# Editing an antibody against 26S proteasome non-ATPase regulatory subunit 8

The surface covered by this antibody was mostly helical. A helix near the start of the target sequence and a second helical stretch further along presented a patch of hydrophobic side chains, bordered by polar and charged ones. The target was 26S proteasome non-ATPase regulatory subunit 8, possibly just one domain of it, and the binder was an antibody Fv. All structures and binding effects described here were predicted by computation, not measured.

Target sequence: MASQVGLKEVVSLYQTLIKEWNRKPVDLEKVGKLLSGMKMALIQFSFLPTSSIKPSPQELLLARDALEIGVQWSILKEDIPSFERYMAQLKPYYLDYK

Starting antibody: VH: QVQLVQSGAEVKKPGSSVKVSCKASGGSSSHYEISWVRQAPGQGLEWMGWIFIIYGVANYAQKFQGRVIITADESSNTAYMELNSLKSEDTAVYYCAKVRGGDDDDDDYDLSIILDIWGQGTMVTVSS VL: DIVLTQTPLSLPVSLGDQASISCRSSQSLVDEYGNTFLHWYLQKPGQSPKLLIYKASNRFSGVPDRFSGSGSGTDFTLKISRVEAEDLGVYFCSQGDVYNDITFGAGTKLELK

Binder residues carry the prefix HC for the heavy chain or LC for the light chain, and residues without a prefix belong to the target. Numbering is sequential along each chain and follows no antibody scheme.

In the starting model, CDR-H2 covered the hydrophobic patch. HC W50 lay against L7, K8 and V11, with HC F52, HC Y55 and HC V57 extending the contact onto the second helical stretch. CDR-H1 met V11, Q15 and I18, CDR-H3 reached L13, T16 and K19, and CDR-L3 sat over K8 and E9. Each design was made from the running best, initially this antibody, and compared with it.

## Design 1: HC D105G + HC L111N

For the HC D105G + HC L111N variant, the predicted strength of binding shrank. Both CDR-H3 residues had been peripheral, with HC D105 grazing K19 and R23 and HC L111 grazing E9. The variant could not be placed reliably on the target, and such faint contacts did little to explain why. Neither edit was kept.

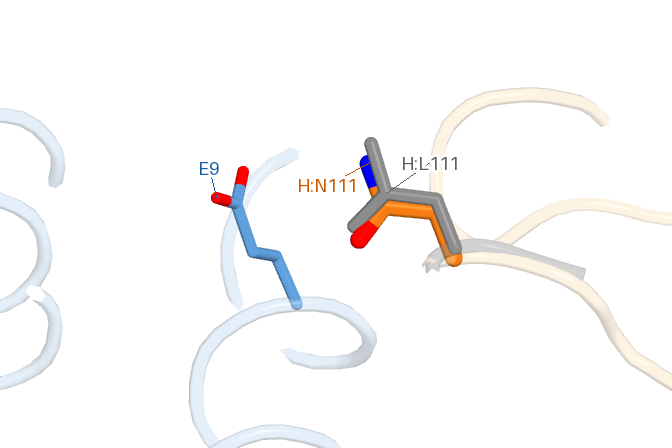
HC L111N laid onto the earlier pose near E9, with the old side chain gray, the new one orange and the target's residues blue. Here and below, any dashes link polar atoms that lie close in one sampled model; the description keeps to bonds found in a majority of the models.

## Design 2: HC G102R + HC D107S

The change to HC G102R + HC D107S loosened the binder's modelled hold. In CDR-H3, HC G102 had only brushed Q15 and K19, while HC D107 had formed a backbone hydrogen bond with K19. No dependable pose emerged. Adding a positive charge and removing a negative one near a target lysine may have been unfavorable, but the two effects could not be separated. The starting antibody remained the running best.

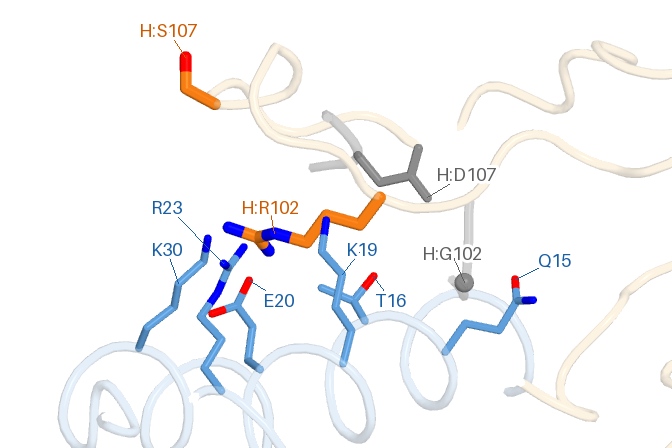
HC G102R + HC D107S laid onto the earlier pose near Q15, T16, K19 and R23.

## Design 3: HC Y109D + LC Y99N

With HC Y109D + LC Y99N, the binder was predicted to underperform the running best. HC Y109 in CDR-H3 had rested on L13 and T16, and LC Y99 in CDR-L3 had packed against E9 and hydrogen-bonded to it. The new contacts were uncertain. Both rings gave way to short polar groups, and an aspartate would plausibly sit poorly beside the hydrophobic L13. The pair was dropped.

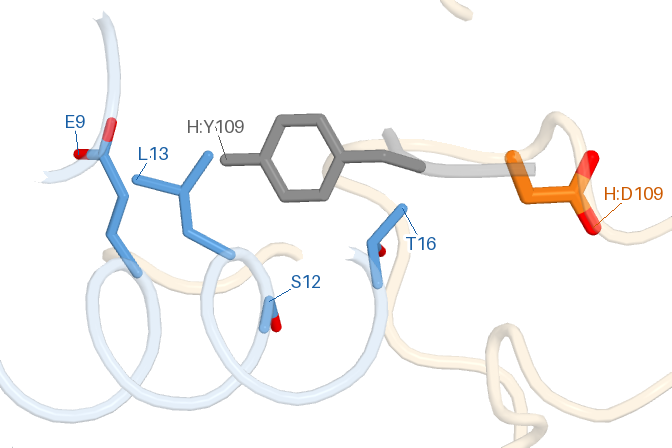
HC Y109D laid onto the earlier pose beside E9, S12, L13 and T16.

## Design 4: HC Y55N + HC D107Y

HC Y55N + HC D107Y made a worse predicted binder. HC Y55 had done two jobs, packing against Y14, L61 and L62 as well as D65, and hydrogen-bonding to Y14 and D65. Asparagine can form hydrogen bonds but lacks tyrosine's reach and broad face. That loss was a plausible cause, although the other edit removed an acid near K19 and there was no trustworthy pose to inspect. Both edits were discarded.

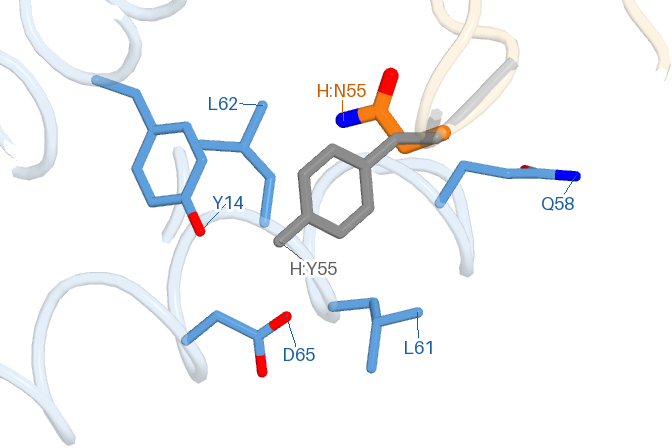
HC Y55N laid onto the earlier pose among Y14, Q58, L61, L62 and D65.

## Design 5: HC V57L + HC Y109S

With HC V57L + HC Y109S, computed binding moved upward. In CDR-H2, HC L57 kept valine's contacts with L7, Q58 and E59 and also reached L62. HC S109 gave up the tyrosine's packing on L13 and T16 and made no lasting contact, while HC E33 stopped packing against Q15.

The longer leucine may have filled the hydrophobic patch better, though neither edit was tested alone. The ring at HC position 109 was evidently dispensable in this combination. This design became the running best.

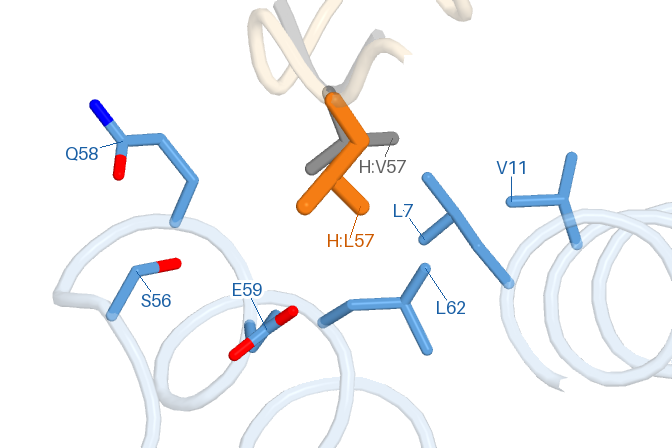
HC V57L beside L7, V11, Q58, E59 and L62.

## Design 6: HC E33K + HC F52L

HC E33K + HC F52L was likely a large setback for predicted binding. HC E33 in CDR-H1 had touched V11 and hydrogen-bonded to Q15, and HC F52 had nestled among V11, Y14, Q15 and L62. The variant found no convincing placement. A charge reversal and the loss of a ring converged on the same part of the helix, and either could have disrupted it. Neither was carried forward.

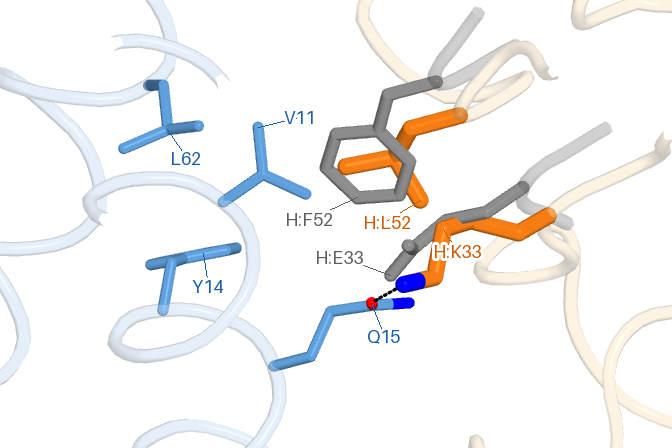
HC E33K + HC F52L with V11, Y14, Q15 and L62.

## Design 7: HC Y55W + HC N59G

For HC Y55W + HC N59G, the expected strength of binding shrank sharply. Tryptophan kept an aromatic surface but lacked the hydroxyl of HC Y55, which had bonded to Y14 and D65, and it may have been too bulky beside L61 and L62. Glycine removed the CDR-H2 side chain that had leaned on Q4. Without a reliable pose, these explanations remained inferences. The running best stood.

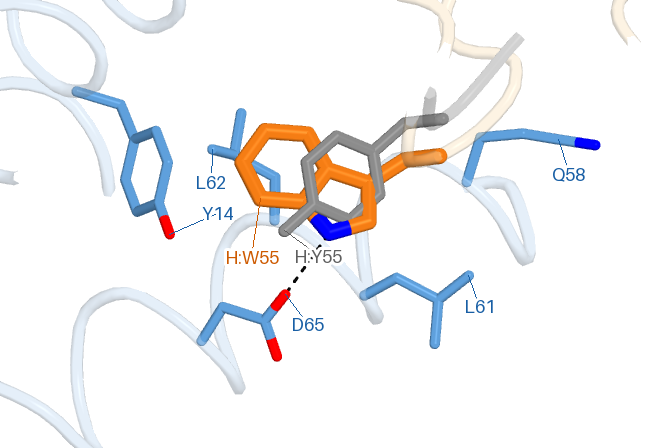
HC Y55W with Y14, Q58, L61, L62 and D65.

## Design 8: HC F52L + LC V98W

HC F52L + LC V98W gave a far worse binder in the predictions. The ring against V11, Y14, Q15 and L62 was again removed, while a large indole replaced the compact CDR-L3 valine on K8 and E9. The binding geometry was unresolved. A second large loss involving HC F52L cast suspicion on that edit, but crowding by LC W98 was also possible. Both were set aside.

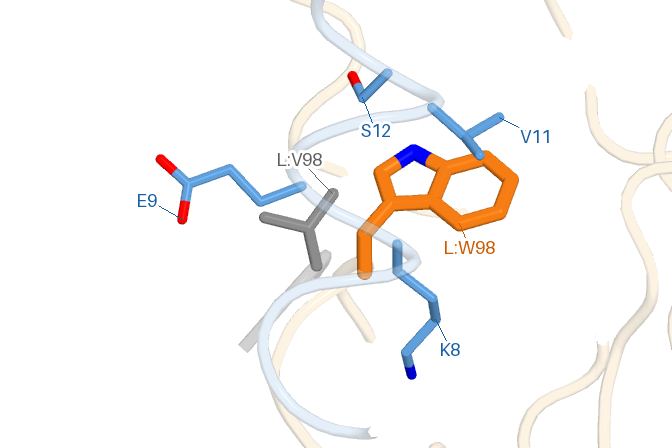
LC V98W laid onto the earlier pose near K8, E9, V11 and S12.

## Design 9: HC F52M + HC D107S

With HC F52M + HC D107S, modelled binding went downward. HC M52 still met V11, Y14 and Q15 but no longer reached L62, and HC S107 lost the aspartate's faint contact with K19. Together with the leucine variants, this suggested that phenylalanine's rigid ring spanned the two helical stretches better than a nonaromatic chain did. The serine could also have contributed, and neither edit was retained.

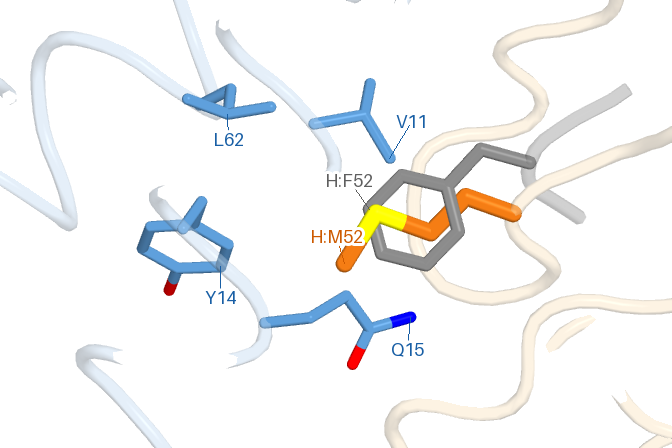
HC F52M with V11, Y14, Q15 and L62.

## Design 10: HC G102R + HC L111W

HC G102R + HC L111W was likely an improvement in predicted binding. Both CDR-H3 positions had previously only skimmed the target. Now HC R102 lay along S12 and Q15 and hydrogen-bonded to S12, while HC W111 covered E9, S12 and L13. Elsewhere, K8 gained a hydrogen bond with HC N59 and lost its backbone hydrogen bond with LC N100.

The larger side chains appeared to cover helix surface that had been little used. HC G102R had also been part of the unsuccessful design 2, a reminder that a pair's result is no verdict on each member. Both edits entered the running best.

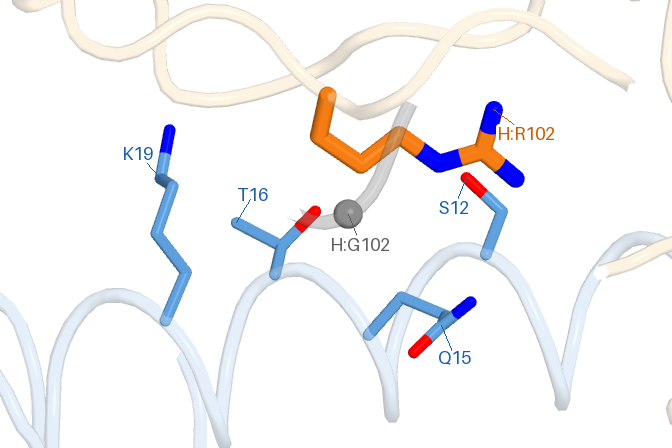
HC G102R near S12, Q15, T16 and K19, with the old binder laid onto the new pose.

## Design 11: HC D103W + HC W111Y

With HC D103W + HC W111Y, the binder was computed to fall far short of the running best. HC W103 in CDR-H3 gained packing on I18 and K19, where aspartate had only grazed K19. However, HC Y111 kept just S12, losing E9 and L13. HC E33 also left V11, and HC N59 traded its hydrogen bond to K8 for packing. The new contacts apparently did not repay these losses, and the pair was rejected.

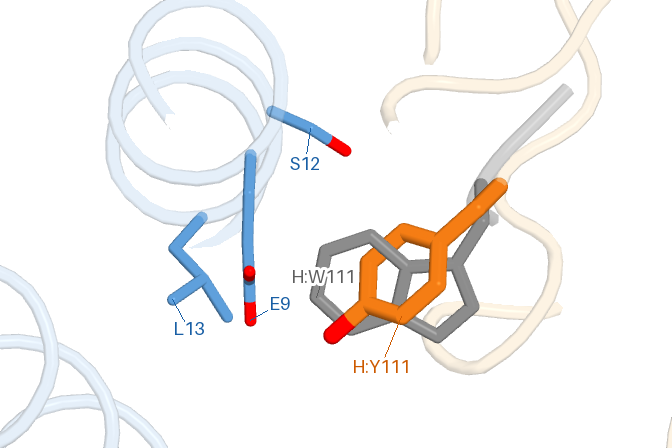
HC W111Y beside E9, S12 and L13.

## Design 12: HC L57R + HC D103E

The change to HC L57R + HC D103E left the predicted hold much looser. HC L57 had fitted against L7, Q58, E59 and L62, whereas HC D103 had scarcely met K19. No credible pose was obtained. Placing a charge among target leucines seemed the likelier problem, since burying arginine costs it its surrounding water, while glutamate merely lengthened an existing acid. The running best was unchanged.

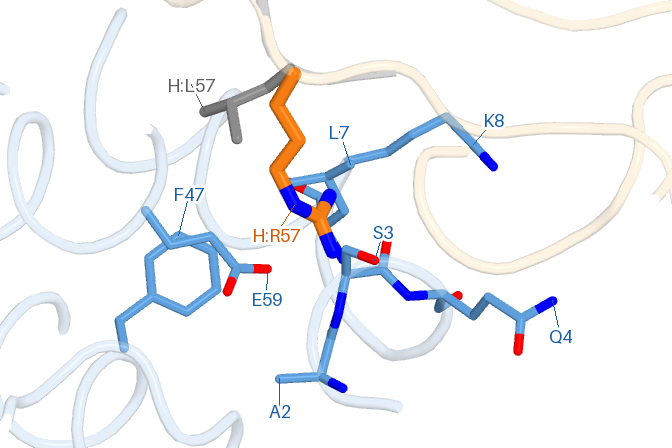
HC L57R laid onto the earlier pose near Q4, L7, K8, F47 and E59.

## Design 13: HC L57V + HC W111A

HC L57V + HC W111A underperformed the running best by a wide predicted margin. The antibody adopted a different pose. HC V57 touched L7 and V11 but not Q58, E59 or L62, and HC A111 hovered near K19, E20 and R23, away from E9, S12 and L13. Shrinking both side chains may have removed the packing that set the binder's orientation. The leucine and tryptophan stayed.

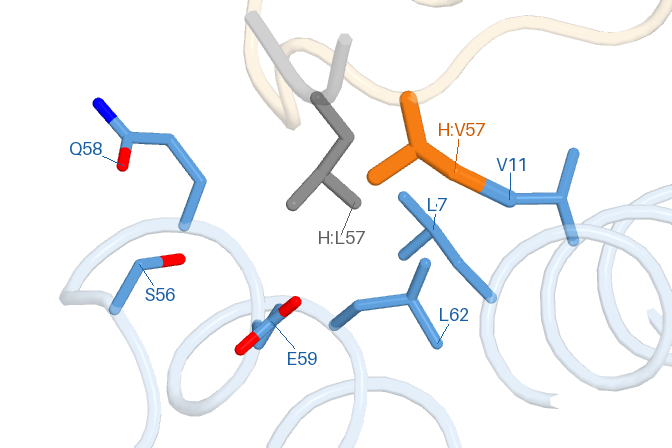
HC L57V with L7, V11, Q58, E59 and L62.

## Design 14: HC R102Y + HC D110N

HC R102Y + HC D110N produced a worse modelled binder. HC Y102 lay on Q15 and I18, giving up arginine's packing and hydrogen bond at S12. HC N110, also in CDR-H3, kept the backbone hydrogen bond with S12 and added a hydrogen bond to T16.

Elsewhere, HC H31 gained packing on I18, and K19 gained a backbone hydrogen bond with HC D104 and a salt bridge with HC D107, while HC N59 lost its bond to K8. Given those gains, the contacts did not readily explain the decline. The edits were not kept.

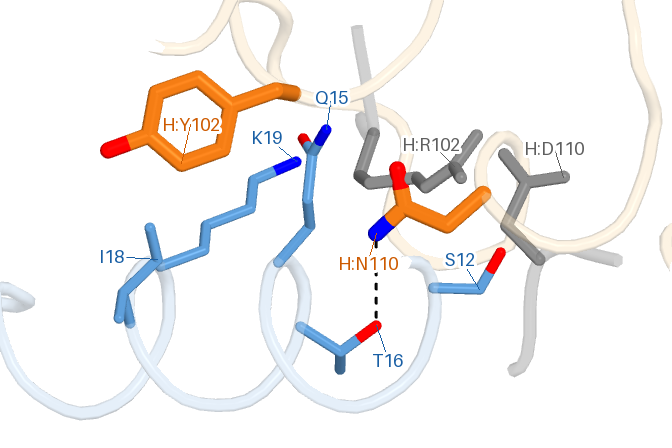
HC R102Y + HC D110N near S12, Q15, T16, I18 and K19, with the old binder laid onto the new pose.

## Design 15: HC D108Y + LC Y99S

With HC D108Y + LC Y99S, predicted binding moved steeply downward. HC D108 in CDR-H3 had formed a salt bridge with K30, which neutral tyrosine could not reproduce, and LC Y99 had rested against E9. The variant's placement was uncertain. As in design 3, a decline accompanied a small polar replacement for LC Y99, but the lost charge pair was an equally plausible cause. Both original residues remained.

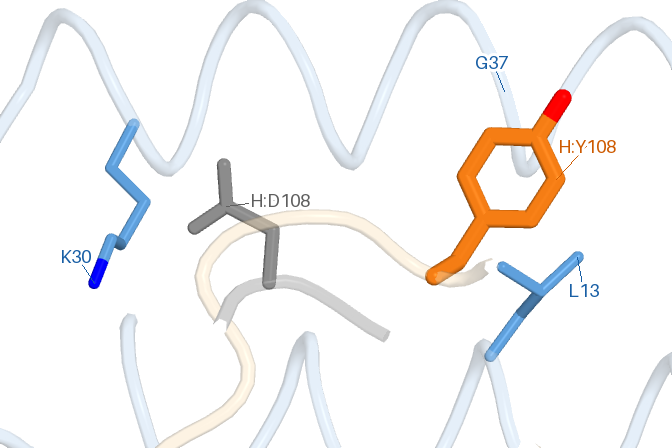
HC D108Y laid onto the earlier pose near L13, K30 and G37.

## Design 16: HC Y55L + HC D110L

HC Y55L + HC D110L was predicted to be a major setback. Leucine's side chain could not supply the hydrogen bonds that HC Y55 had made to Y14 and D65. Replacing HC D110 might also have disturbed the loop at its backbone hydrogen bond with S12. The model offered no firm pose to distinguish these possibilities, and the pair was discarded.

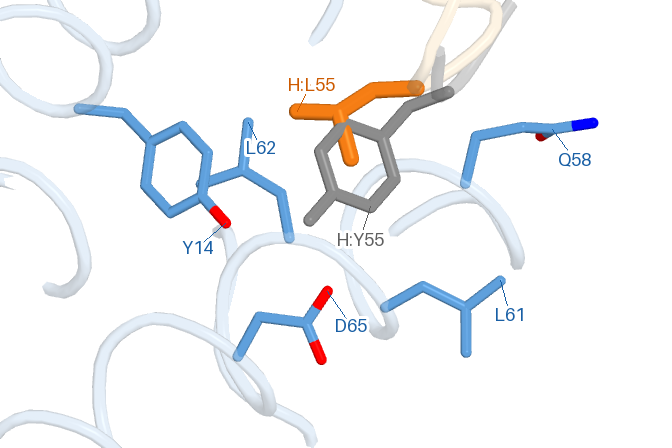
HC Y55L laid onto the earlier pose among Y14, Q58, L61, L62 and D65.

## Design 17: HC I54K + HC D103G

For the HC I54K + HC D103G variant, the computed strength of binding grew. HC I54 in CDR-H2 had made no persistent contact, whereas lysine lightly touched Y14 and D65. HC G103 formed a backbone hydrogen bond with K19, which aspartate had only brushed. Glycine's flexibility may have let the loop approach more closely, and lysine may have benefited from the acidic D65, although no salt bridge appeared. Both edits joined the running best.

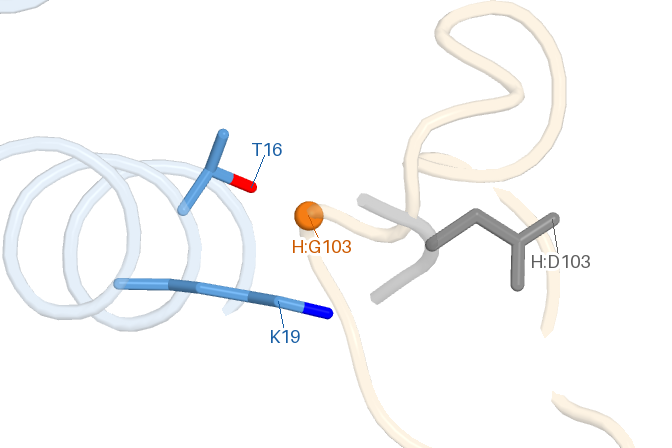
HC D103G near T16 and K19, with the old binder laid onto the new pose.

## Design 18: HC R102G + HC W111V

The change to HC R102G + HC W111V loosened the expected hold. The pose shifted, and HC G102 made no stable contact where arginine had lain on S12 and Q15. HC V111 settled against K19 and E20, leaving the tryptophan's site on E9, S12 and L13. As in design 13, a small residue at HC position 111 accompanied a rearrangement, suggesting that the indole helped position the loop. Neither edit was adopted.

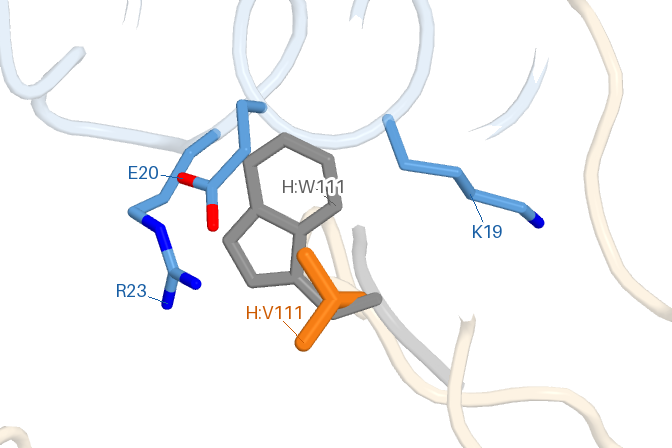
HC W111V near K19, E20 and R23, with the old binder laid onto the new pose.

## The resulting antibody

Design 17 was the best overall, with a confidently modelled interface and far better predicted binding than the start. It carried HC I54K + HC V57L + HC G102R + HC D103G + HC Y109S + HC L111W, and its light chain was unchanged.

Final sequence: VH: QVQLVQSGAEVKKPGSSVKVSCKASGGSSSHYEISWVRQAPGQGLEWMGWIFIKYGLANYAQKFQGRVIITADESSNTAYMELNSLKSEDTAVYYCAKVRGRGDDDDDSDWSIILDIWGQGTMVTVSS VL: DIVLTQTPLSLPVSLGDQASISCRSSQSLVDEYGNTFLHWYLQKPGQSPKLLIYKASNRFSGVPDRFSGSGSGTDFTLKISRVEAEDLGVYFCSQGDVYNDITFGAGTKLELK

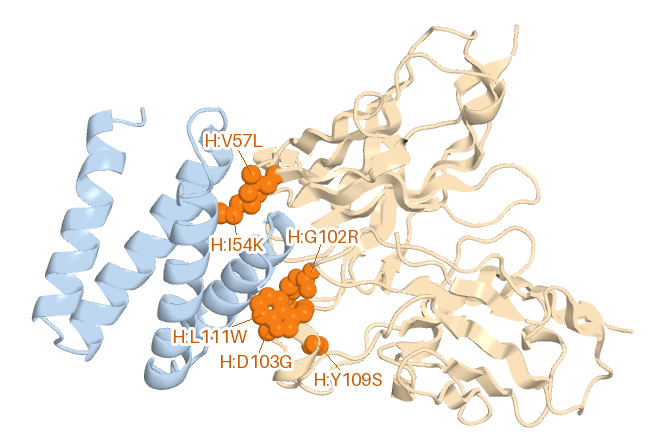
The whole final complex, with the target pale blue, the binder pale orange and the side chains that differ from the start as orange spheres.

## What this target wanted from a binder

Because edits always came in pairs, preferences at single positions remained inferences. On the patch formed by L7, V11, Y14, L61 and L62, the predictions favored aromatic and hydrophobic side chains from CDR-H2. HC F52 supplied a flat ring, HC L57 an aliphatic chain long enough to reach L62, and HC Y55 both packing and hydrogen bonds to Y14 and D65. HC W50 also covered this surface but was never varied.

Along the more polar stretch from E9 to K19, the predictions favored a broad indole at HC W111, a long side chain over S12 and Q15 at HC R102, and a flexible HC G103 beside K19. In the final model, HC D104 added a salt bridge with K19, HC D110 bonded to S12, and HC H31 and HC E33 bonded to Q15. HC I113, LC V98 and LC Y99 covered the K8 and E9 edge.

The predictions disfavored designs that replaced HC F52 or HC Y55, put a charge at HC position 57, or shrank HC W111 or LC Y99. Reversing the charge of HC E33, removing that of HC D108 and enlarging LC V98 each accompanied a large loss too, though each was tried only once. Added bulk or extra contacts alone were no guarantee: the favored designs extended the interface while preserving its aromatic core.